Editing a nanobody against a bacterial oxygenase-domain protein

The surface covered by this nanobody was largely helical, with nonpolar side chains lying among charged and polar ones. It belonged to a bacterial protein containing an ER-bound oxygenase mpaB/mpaB'/rubber oxygenase catalytic domain. All structures and outcomes here were computed rather than measured, so experiments might disagree.

Target sequence: MDYFVAKDSVVRAIWGKADTVLFIFAGAAAEFAVNKAVDWLYFTGRLPADPLGRLFSTVEYARRIVFANRQGAEQAIDTIAAIHSAVEAKRGQAIPAWAYRDVLYMLIDYSIRAFELLERQLTEPEKAEVFDVFCRVGQRMGIPELPATYAAWLPDRQLHLQQDLLHSTFTTDLYRQYRKHLGPLRYRLLLQGQRLVVPAVVRQQLRLGQHSWLRAVVPLYRYSQHAALFRWLKTSLLPPTYRAQIAALDMAPAATLPQAA

Starting nanobody: QLQLVESGGGLVQAGGSMRLSCAASGFSLDGETGWHRQAPGKQRELVAKIKGGIPYYDDSVKGRFTISRDNTKNTVYLQMNSLKVEDTAVYYCAAHYELPIADITYWGQGTQVTVSS

Computed backbone of the complex, before any changes:
């Protein structure tokens, strides 16, 4: 079977664990809230009604790209590109290239950050593999000016973090929506997770604080991640409306994804 | 780009059953997808939707209608049982897509469902 992401790629290990995907999600939610391009979300005159569902939709596309056969993965990439083109046509202007790059860069960076937080350190070739996979996604989407290598990407990522962030009224509103949909206890847990995974500049912009009590839990998590009690506790902390979606993240993806004819 | 094509509508007697289909072409039905209806002189209203694999139904159809999605055929279905005259409307397929910087809704052209007494 021909795959977009090789079966032995570390990217499959990263995106095959629900906890890692949830931390990727938590980090992206934080950075997106302070990204200058967030106004494109508000372009239609509507506040996001379900920001967690929106972020989960993005994760679902990424998992299809990672786990489906080549045709299914390419179809998912082309769908993402088509949706963006339709929004650009409706607004009458193009989404800036730097905004496309920032979203792609979040997937790269938080894949690495979340996996290293929860599992182990990645080797330099493994980090290059993460970059290469998502860079191929960006290339198919027609995103211009992508770095050629992981090494070249590192300073470009830092430049984007310095230039593209702004705490705004959209930031405040998105965090209000996060709290509304999660409730106060789950919202506090989200903030704790975000503190662990986001870059310092994002943490500072959001005023998340420097310390997370979850940091003390990480070594225990690594030790006990196979324990049924730990999985039960995680399921109990989730909003009921998302439990089925999150459980699906741990399922064998090849059995649930379309196959090429 | 995305085109949604409804089929399966028509005339049916009250108490009968009908299945509507909505096939997508151009790209995948991965977002929030569902069915809305518009009766003569009324505003379009949500009938059923799937979001994140979880179905939702309007109270007026709960227990009688079932929504499902077949990702391999890129198609969403509405099975309508125990039809009532009040279910007479034009039924529209809708797909809503939510990405970090993009939010859009696609609509089908609609299919007429007429329930006769």
């Amino acid at each position: 079977m021909d795959y977009f992401v090789a079966k032995d790629s570390v990217v499959r290990a990263i995106w095959g664990k629900a906890d890692t995907v949830l931390f990727i999600f938590a980090g992206a939610a934080a950075e997106f809230a302070v990204n200058k391009a967030v106004d494109w979300l508000y372009f239609t005159g509507r506040l996001p009604a379900d920001p967690l569902g929106r972020l989960f939709s993005t994760v679902e596309y990424a998992r299809r790209i990672v786990f489906a056969n080549r045709q299914g993965a390419e179809q998912a990439i082309d769908t993402i590109a088509a949706i963006h083109s339709a929004v650009e046509a409706k607004r009458g202007q193009a989404i800036p290239a730097w905004a496309y790059r920032d979203v792609l860069y979040m997937l790269i960076d938080y894949s690495i950050r979340a996996f290293e937080l929860l599992e182990r350190q990645l080797t330099e070739p493994e980090k290059a593999e993460v970059f290469d996979v998502f860079c191929r996604v960006g290339q198919r989407m027609g995103i211009p000016e992508l770095p050629a290598t992981y090494a070249a990407w590192l300073p470009d990522r830092q430049l984007h973090l310095q230039q593209d962030l702004l705490h705004s009224t959209f930031t405040t509103d998105l965090y209000r929506q996060y709290r509304k949909h999660l409730g106060p206890l789950r919202y506090r847990l989200l903030l704790q997770g975000q503190r662990l995974v986001v870059p310092a500049v994002v943490r500072q912009q959001l005023r998340l604080g420097q310390h997370s009590w979850l940091r003390a839990v990480v070594p225990l998590y690594r030790y006990s991640q196979h324990a049924a009690l730990f999985r039960w506790l995680k399921t109990s902390l989730l909003p009921p409306t998302y439990r089925a979606q999150i459980a699906a993240l741990d399922m064998a993806p090849a059995a649930t994804l379309p196959q090429a004819a | 780009q995305l085109q949604l094509v409804e089929s399966g509508g028509g005339l049916v007697q009250a108490g009968g059953s009908m299945r509507l289909s909505c096939a997508a072409s151009g790209f995948s039905l991965d977002g929030e997808t569902g069915w809305h209806r518009q009766a003569p002189g009324k505003q379009r209203e949500l009938v059923a939707k799937i979001k994140g694999g979880i179905p939702y139904y309007d109270d007026s159809v709960k227990g009688r209608f079932t929504i499902s999605r077949d990702n391999t055929k890129n198609t969403v279905y509405l099975q309508m049982n125990s039809l009532k005259v009040e279910d007479t409307a034009v039924y529209y397929c809708a797909a809503h897509y939510e990405l970090p910087i993009a939010d859009i809704t696609y609509w089908g052209q609609g299919t007429q469902v007429t329930v006769s007494s």

Numbering runs sequentially along each chain, not by an antibody scheme. Edited residues always belong to the binder, whose recognition loops are CDR1, CDR2 and CDR3. The starting design served as the first running best.

1. F27Y added a hydroxyl to CDR1's Phe27, which rested against target Thr79, Ala82 and Ile83. Predicted affinity fell. No reliable complex emerged, but a polar ring tip may have suited this mostly nonpolar patch poorly.

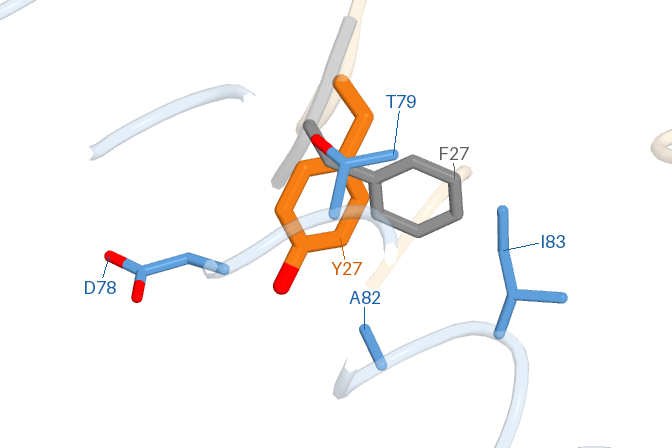
F27Y near target Thr79, Ala82 and Ile83, with the old side chain gray, the new one orange and target residues blue. Dashes in these pictures mark polar contacts in a single prediction; the text follows the consensus of the predictions, so the two can differ.

2. S28T/P100N changed Ser28, which grazed target Thr79, and CDR3's Pro100, which lay against target Thr58 and Val103. The mutant underperformed in silico. Its placement was uncertain, and neither edit could be blamed alone.

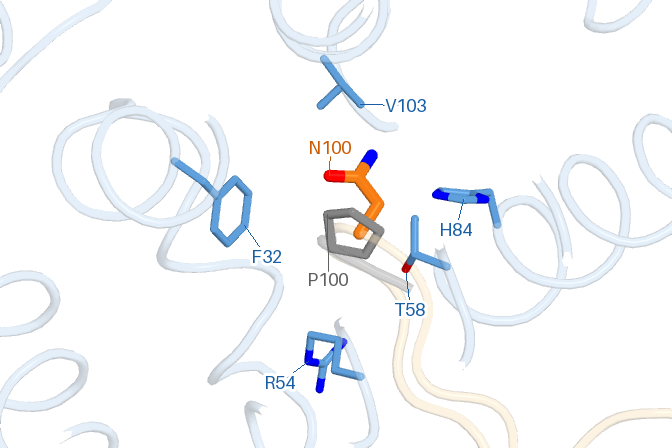
P100N beside target Phe32, Thr58 and Val103.

3. F27N/S28T/Y97L altered both CDR1 positions along with Tyr97, which shared target Ile83 with Phe27. Predicted affinity fell sharply, and the binding geometry was unresolved. Removing two aromatic rings from one patch plausibly cost too much packing.

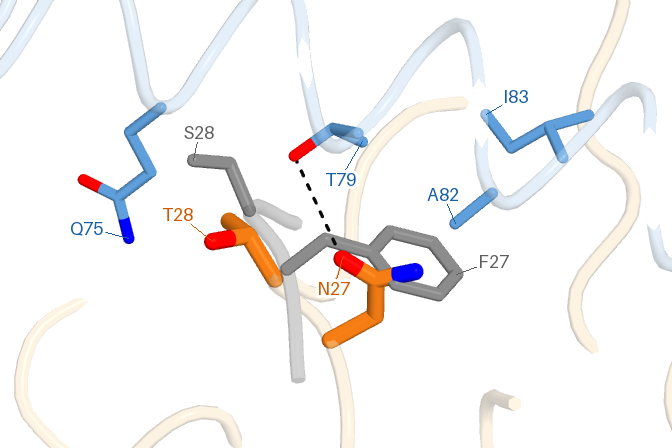
F27N/S28T near target Gln75, Thr79 and Ile83.

4. E98R/L99W replaced Glu98, which leaned on target Arg54, and Leu99, which nestled among target Tyr61, Ile80, Ile83 and His84. Predicted binding was essentially unchanged, and the edits were dropped. Trp99 kept a backbone hydrogen bond to target Arg54 and also reached Ser57, Thr58 and Thr79. Losses elsewhere, including binder Ala102's backbone bond to Arg54, may have offset this.

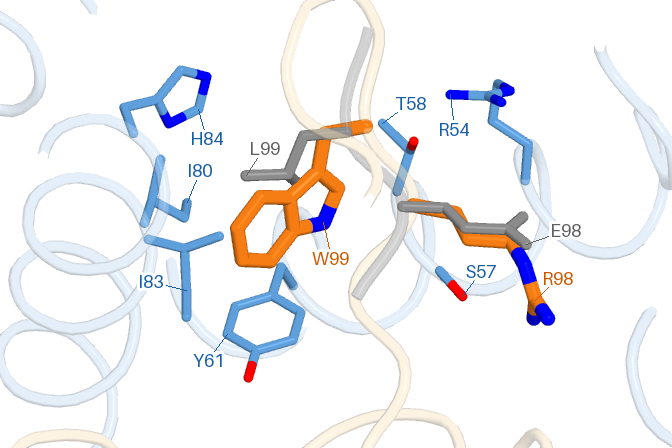
E98R/L99W among target Arg54, Tyr61, Ile80 and His84.

5. F27L/G52S removed the Phe27 ring from its patch and gave a side chain to CDR2's Gly52, which skimmed target Gln245. The predicted effect was neutral, so the running best stood. Leu27 lost target Ile83 while Ser52 hydrogen-bonded to target Glu60, possibly an even trade.

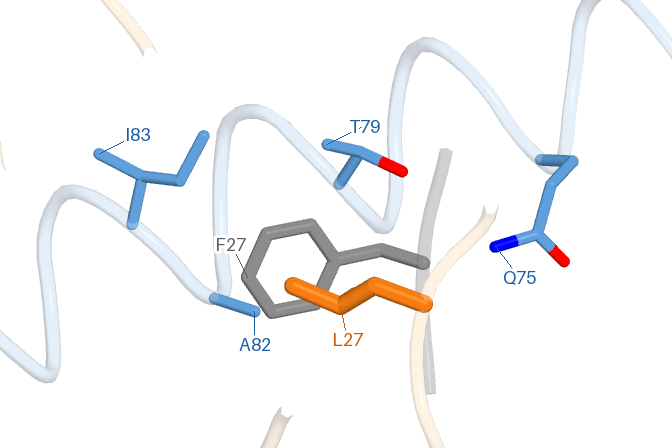
F27L beside target Thr79, Ala82 and Ile83.

6. S28T/D103P paired the edit near target Thr79 with replacement of Asp103, which formed a salt bridge with target Arg54. This was predicted to diminish binding greatly. No dependable structure resulted, but proline lacks the charge and restricts the backbone, either of which could have disrupted CDR3.

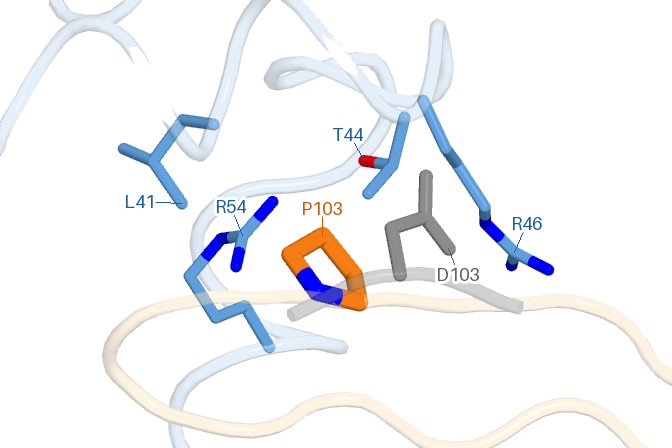
D103P near target Leu41, Arg46 and Arg54.

7. F27V/A102L shrank Phe27 beside target Ile83 and enlarged Ala102, which sat against target His84 and Val87. The mutant was inferior by the score and could not be placed reliably. Lost packing at 27 and crowding at 102 were both possible causes.

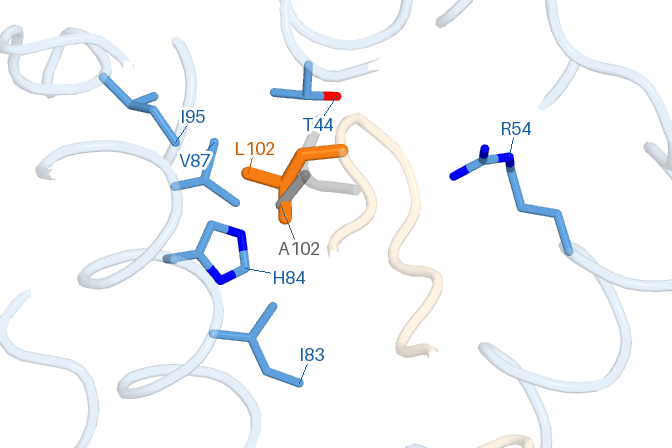
A102L among target Arg54, His84 and Val87.

8. S28Y/K51N/G52S changed the lightly engaged Ser28 and Gly52, plus Lys51, the salt-bridge partner of target Asp50. The predicted effect was negative. Without a trustworthy model of the complex, contacts offered no explanation.

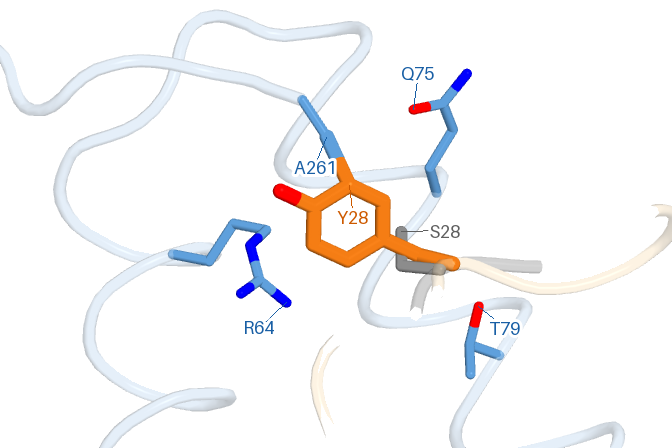
S28Y near target Arg64, Gln75 and Thr79.

9. G52S/E98S/D103E edited Gly52, near target Gln245, and both acidic CDR3 residues touching target Arg54. Predicted affinity rose, and this mutant became the running best. Ser52 hydrogen-bonded to target Glu60 and Gln245, and Ser98 made a backbone hydrogen bond to target Ser57, while Glu103 only brushed Arg54. The new bonds may have outweighed the salt bridge missing from this model, though no edit was isolated.

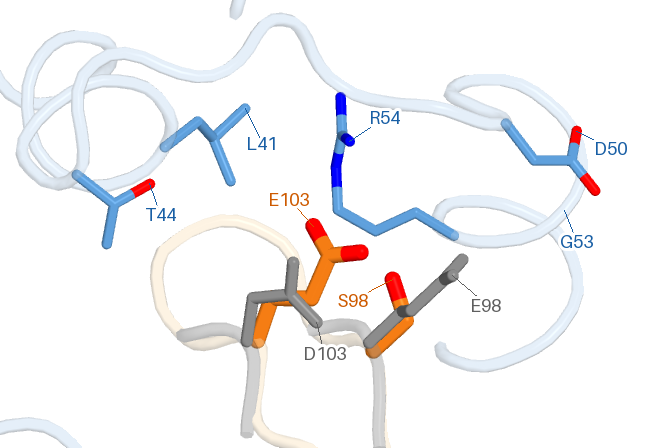
E98S/D103E around target Leu41, Asp50 and Arg54.

10. S98D/P100L/I101V replaced Ser98, beside target Arg54 and Ser57, and the Pro100 and Ile101 pair, which both touched target Phe32 and Val103. The combination underperformed in silico. Asp98 gained a salt bridge with Arg54, but Val101 lost target His84, Ile95, Ala99 and Val103, and binder Phe27 left its patch. The added charge pair apparently could not repay the lost packing.

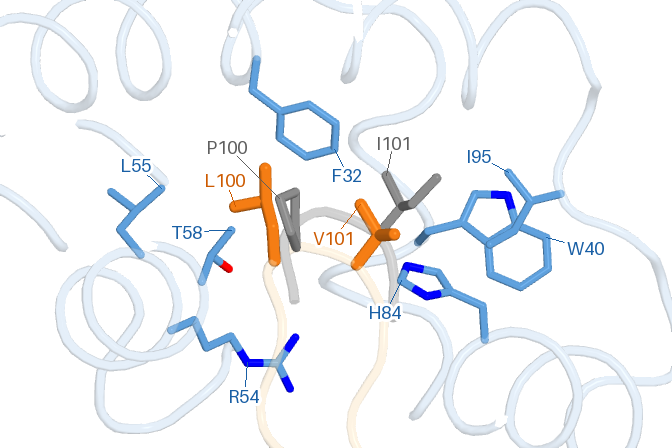
P100L/I101V among target Phe32, Trp40, Leu55 and Thr58.

11. P100Q put a flexible, polar residue where proline met target Phe32, Thr58 and Val103. Predicted affinity held about level, and the edit was not kept. Gln100 still touched Phe32 and Val103, suggesting that the proline ring was not essential.

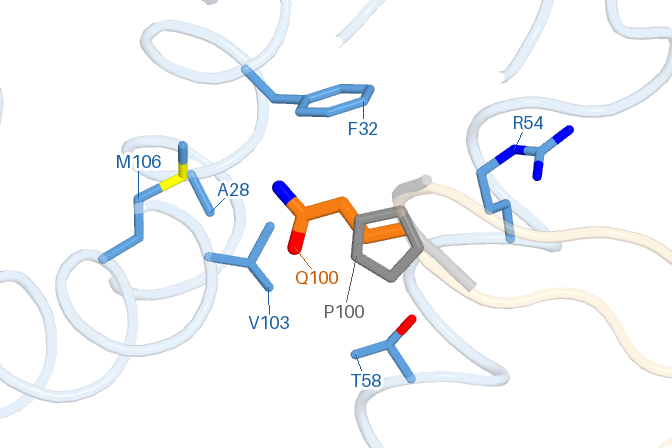
P100Q beside target Phe32, Thr58 and Val103.

12. Y97F removed the hydroxyl from Tyr97, which now contacted target Thr79 and Ile83. The edit was predicted to diminish binding. Phe97 kept only Ile83, binder Phe27 lost packing, and binder Asp30 lost a hydrogen bond to target Tyr61. The hydroxyl may therefore have helped seat neighboring CDR1.

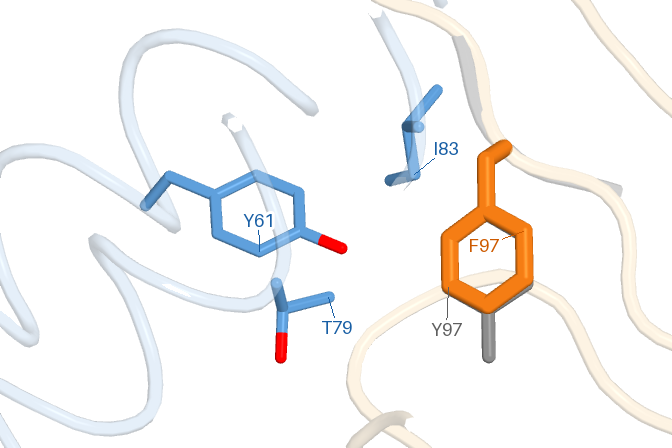
Y97F near target Tyr61, Thr79 and Ile83.

13. Y97T exchanged the same tyrosine, against target Thr79 and Ile83, for a short hydroxyl-bearing residue. The predicted effect was strongly negative, with no convincing bound arrangement. Together with Y97F, this suggested that the position needed the ring's reach as well as its hydroxyl.

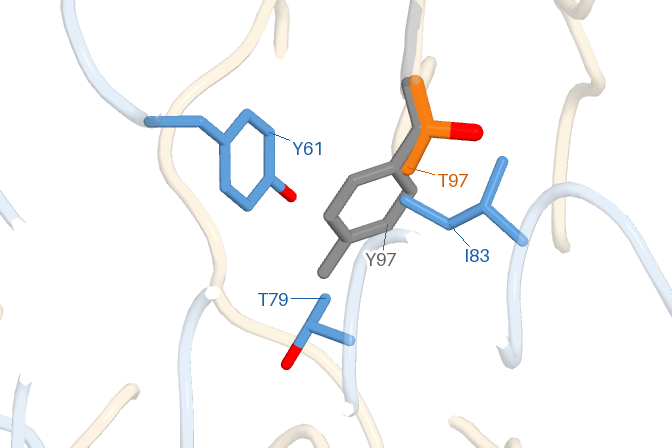
Y97T near target Tyr61, Thr79 and Ile83.

14. I101L moved the branch point of Ile101, which sat among target Phe32, His84, Ile95, Ala99 and Val103. The mutant outperformed the running best in silico and replaced it. Leu101 traded His84 for target Ala37 and kept the rest. Since the two side chains are isomers, shape probably made the difference in this hydrophobic pocket.

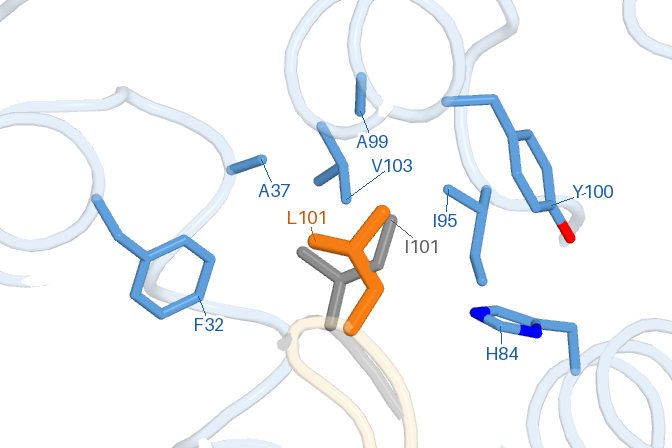
I101L among target Phe32, Ala37, Ile95 and Val103.

15. E103I removed the charge of Glu103, which in the latest running best formed salt bridges with target Arg46 and Arg54. Predicted affinity fell. Ile103 lay against target Leu41, Pro48 and Arg54, and binder Leu99 lost its backbone bond to Arg54. Nonpolar contact seemed a poor substitute for an acid beside these arginines.

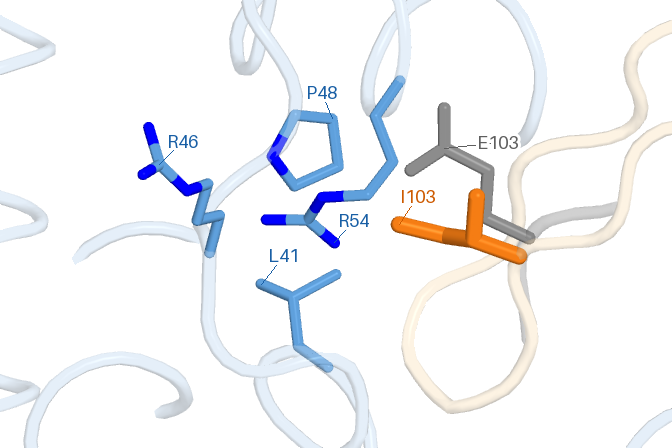
E103I beside target Leu41, Arg46, Pro48 and Arg54.

16. K51F/L99F introduced rings at Lys51, paired with target Asp50, and Leu99, surrounded by target Tyr61, Ile80, Ile83 and His84. The pair was predicted to boost binding and was kept. Phe51 gave up the salt bridge to rest on target Ser57, Glu60 and Tyr61, while Phe99 retained leucine's partners. Binder Asp30 also gained a backbone hydrogen bond to Tyr61. Fuller packing around that tyrosine was a likely reason, though the two edits' shares were unknown.

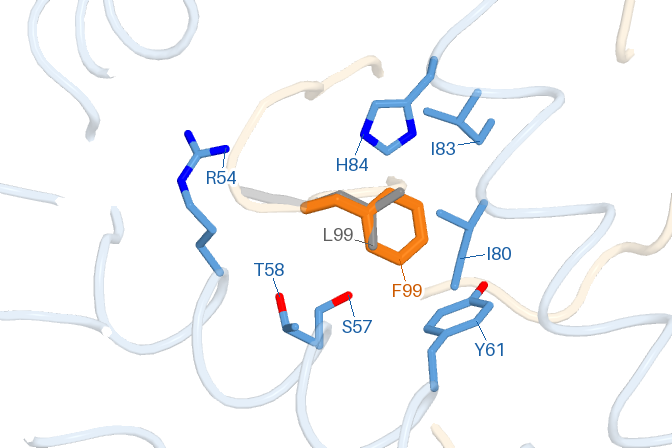
L99F among target Tyr61, Ile80, Ile83 and His84.

The overall best was mutant 16, carrying K51F/G52S/E98S/L99F/I101L/D103E. It was far superior to the start by the score, and its interface was modelled with confidence.

Final nanobody: QLQLVESGGGLVQAGGSMRLSCAASGFSLDGETGWHRQAPGKQRELVAKIFSGIPYYDDSVKGRFTISRDNTKNTVYLQMNSLKVEDTAVYYCAAHYSFPLAEITYWGQGTQVTVSS

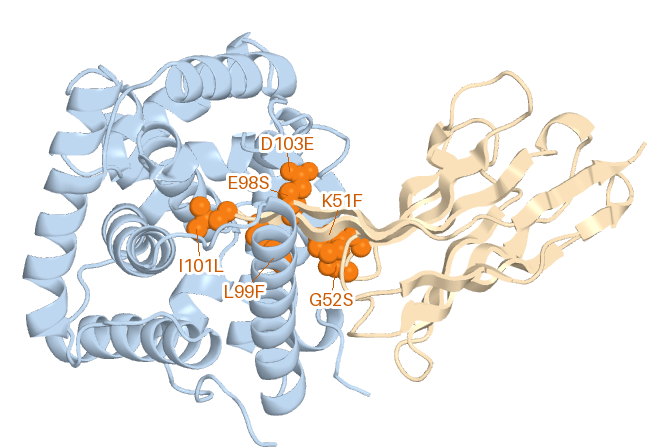
The whole final complex, with the target pale blue, the binder pale orange and side chains that differ from the start as orange spheres.

Against this target, the predictions favored a hydrophobic CDR3 core: Phe99 against target Tyr61, Ile80, Ile83 and His84, followed by Pro100 and Leu101 against target Phe32 and Val103. Position 100 tolerated glutamine. Beside this core, they favored tyrosine at 97 and a sizeable nonpolar residue at 27, covering target Thr79 and Ile83.

Around the edges, the preferred design placed an acid at 103 by target Arg54 and retained Asp30, never edited, by target Arg64. Serines at 52 and 98 supplied hydrogen bonds and Phe51 added packing, although these, like Phe99, were supported only in combinations. The predictions argued against replacing Tyr97, adding a hydroxyl to Phe27 or making position 103 nonpolar, and, less certainly, against shrinking residue 101 or enlarging Ala102.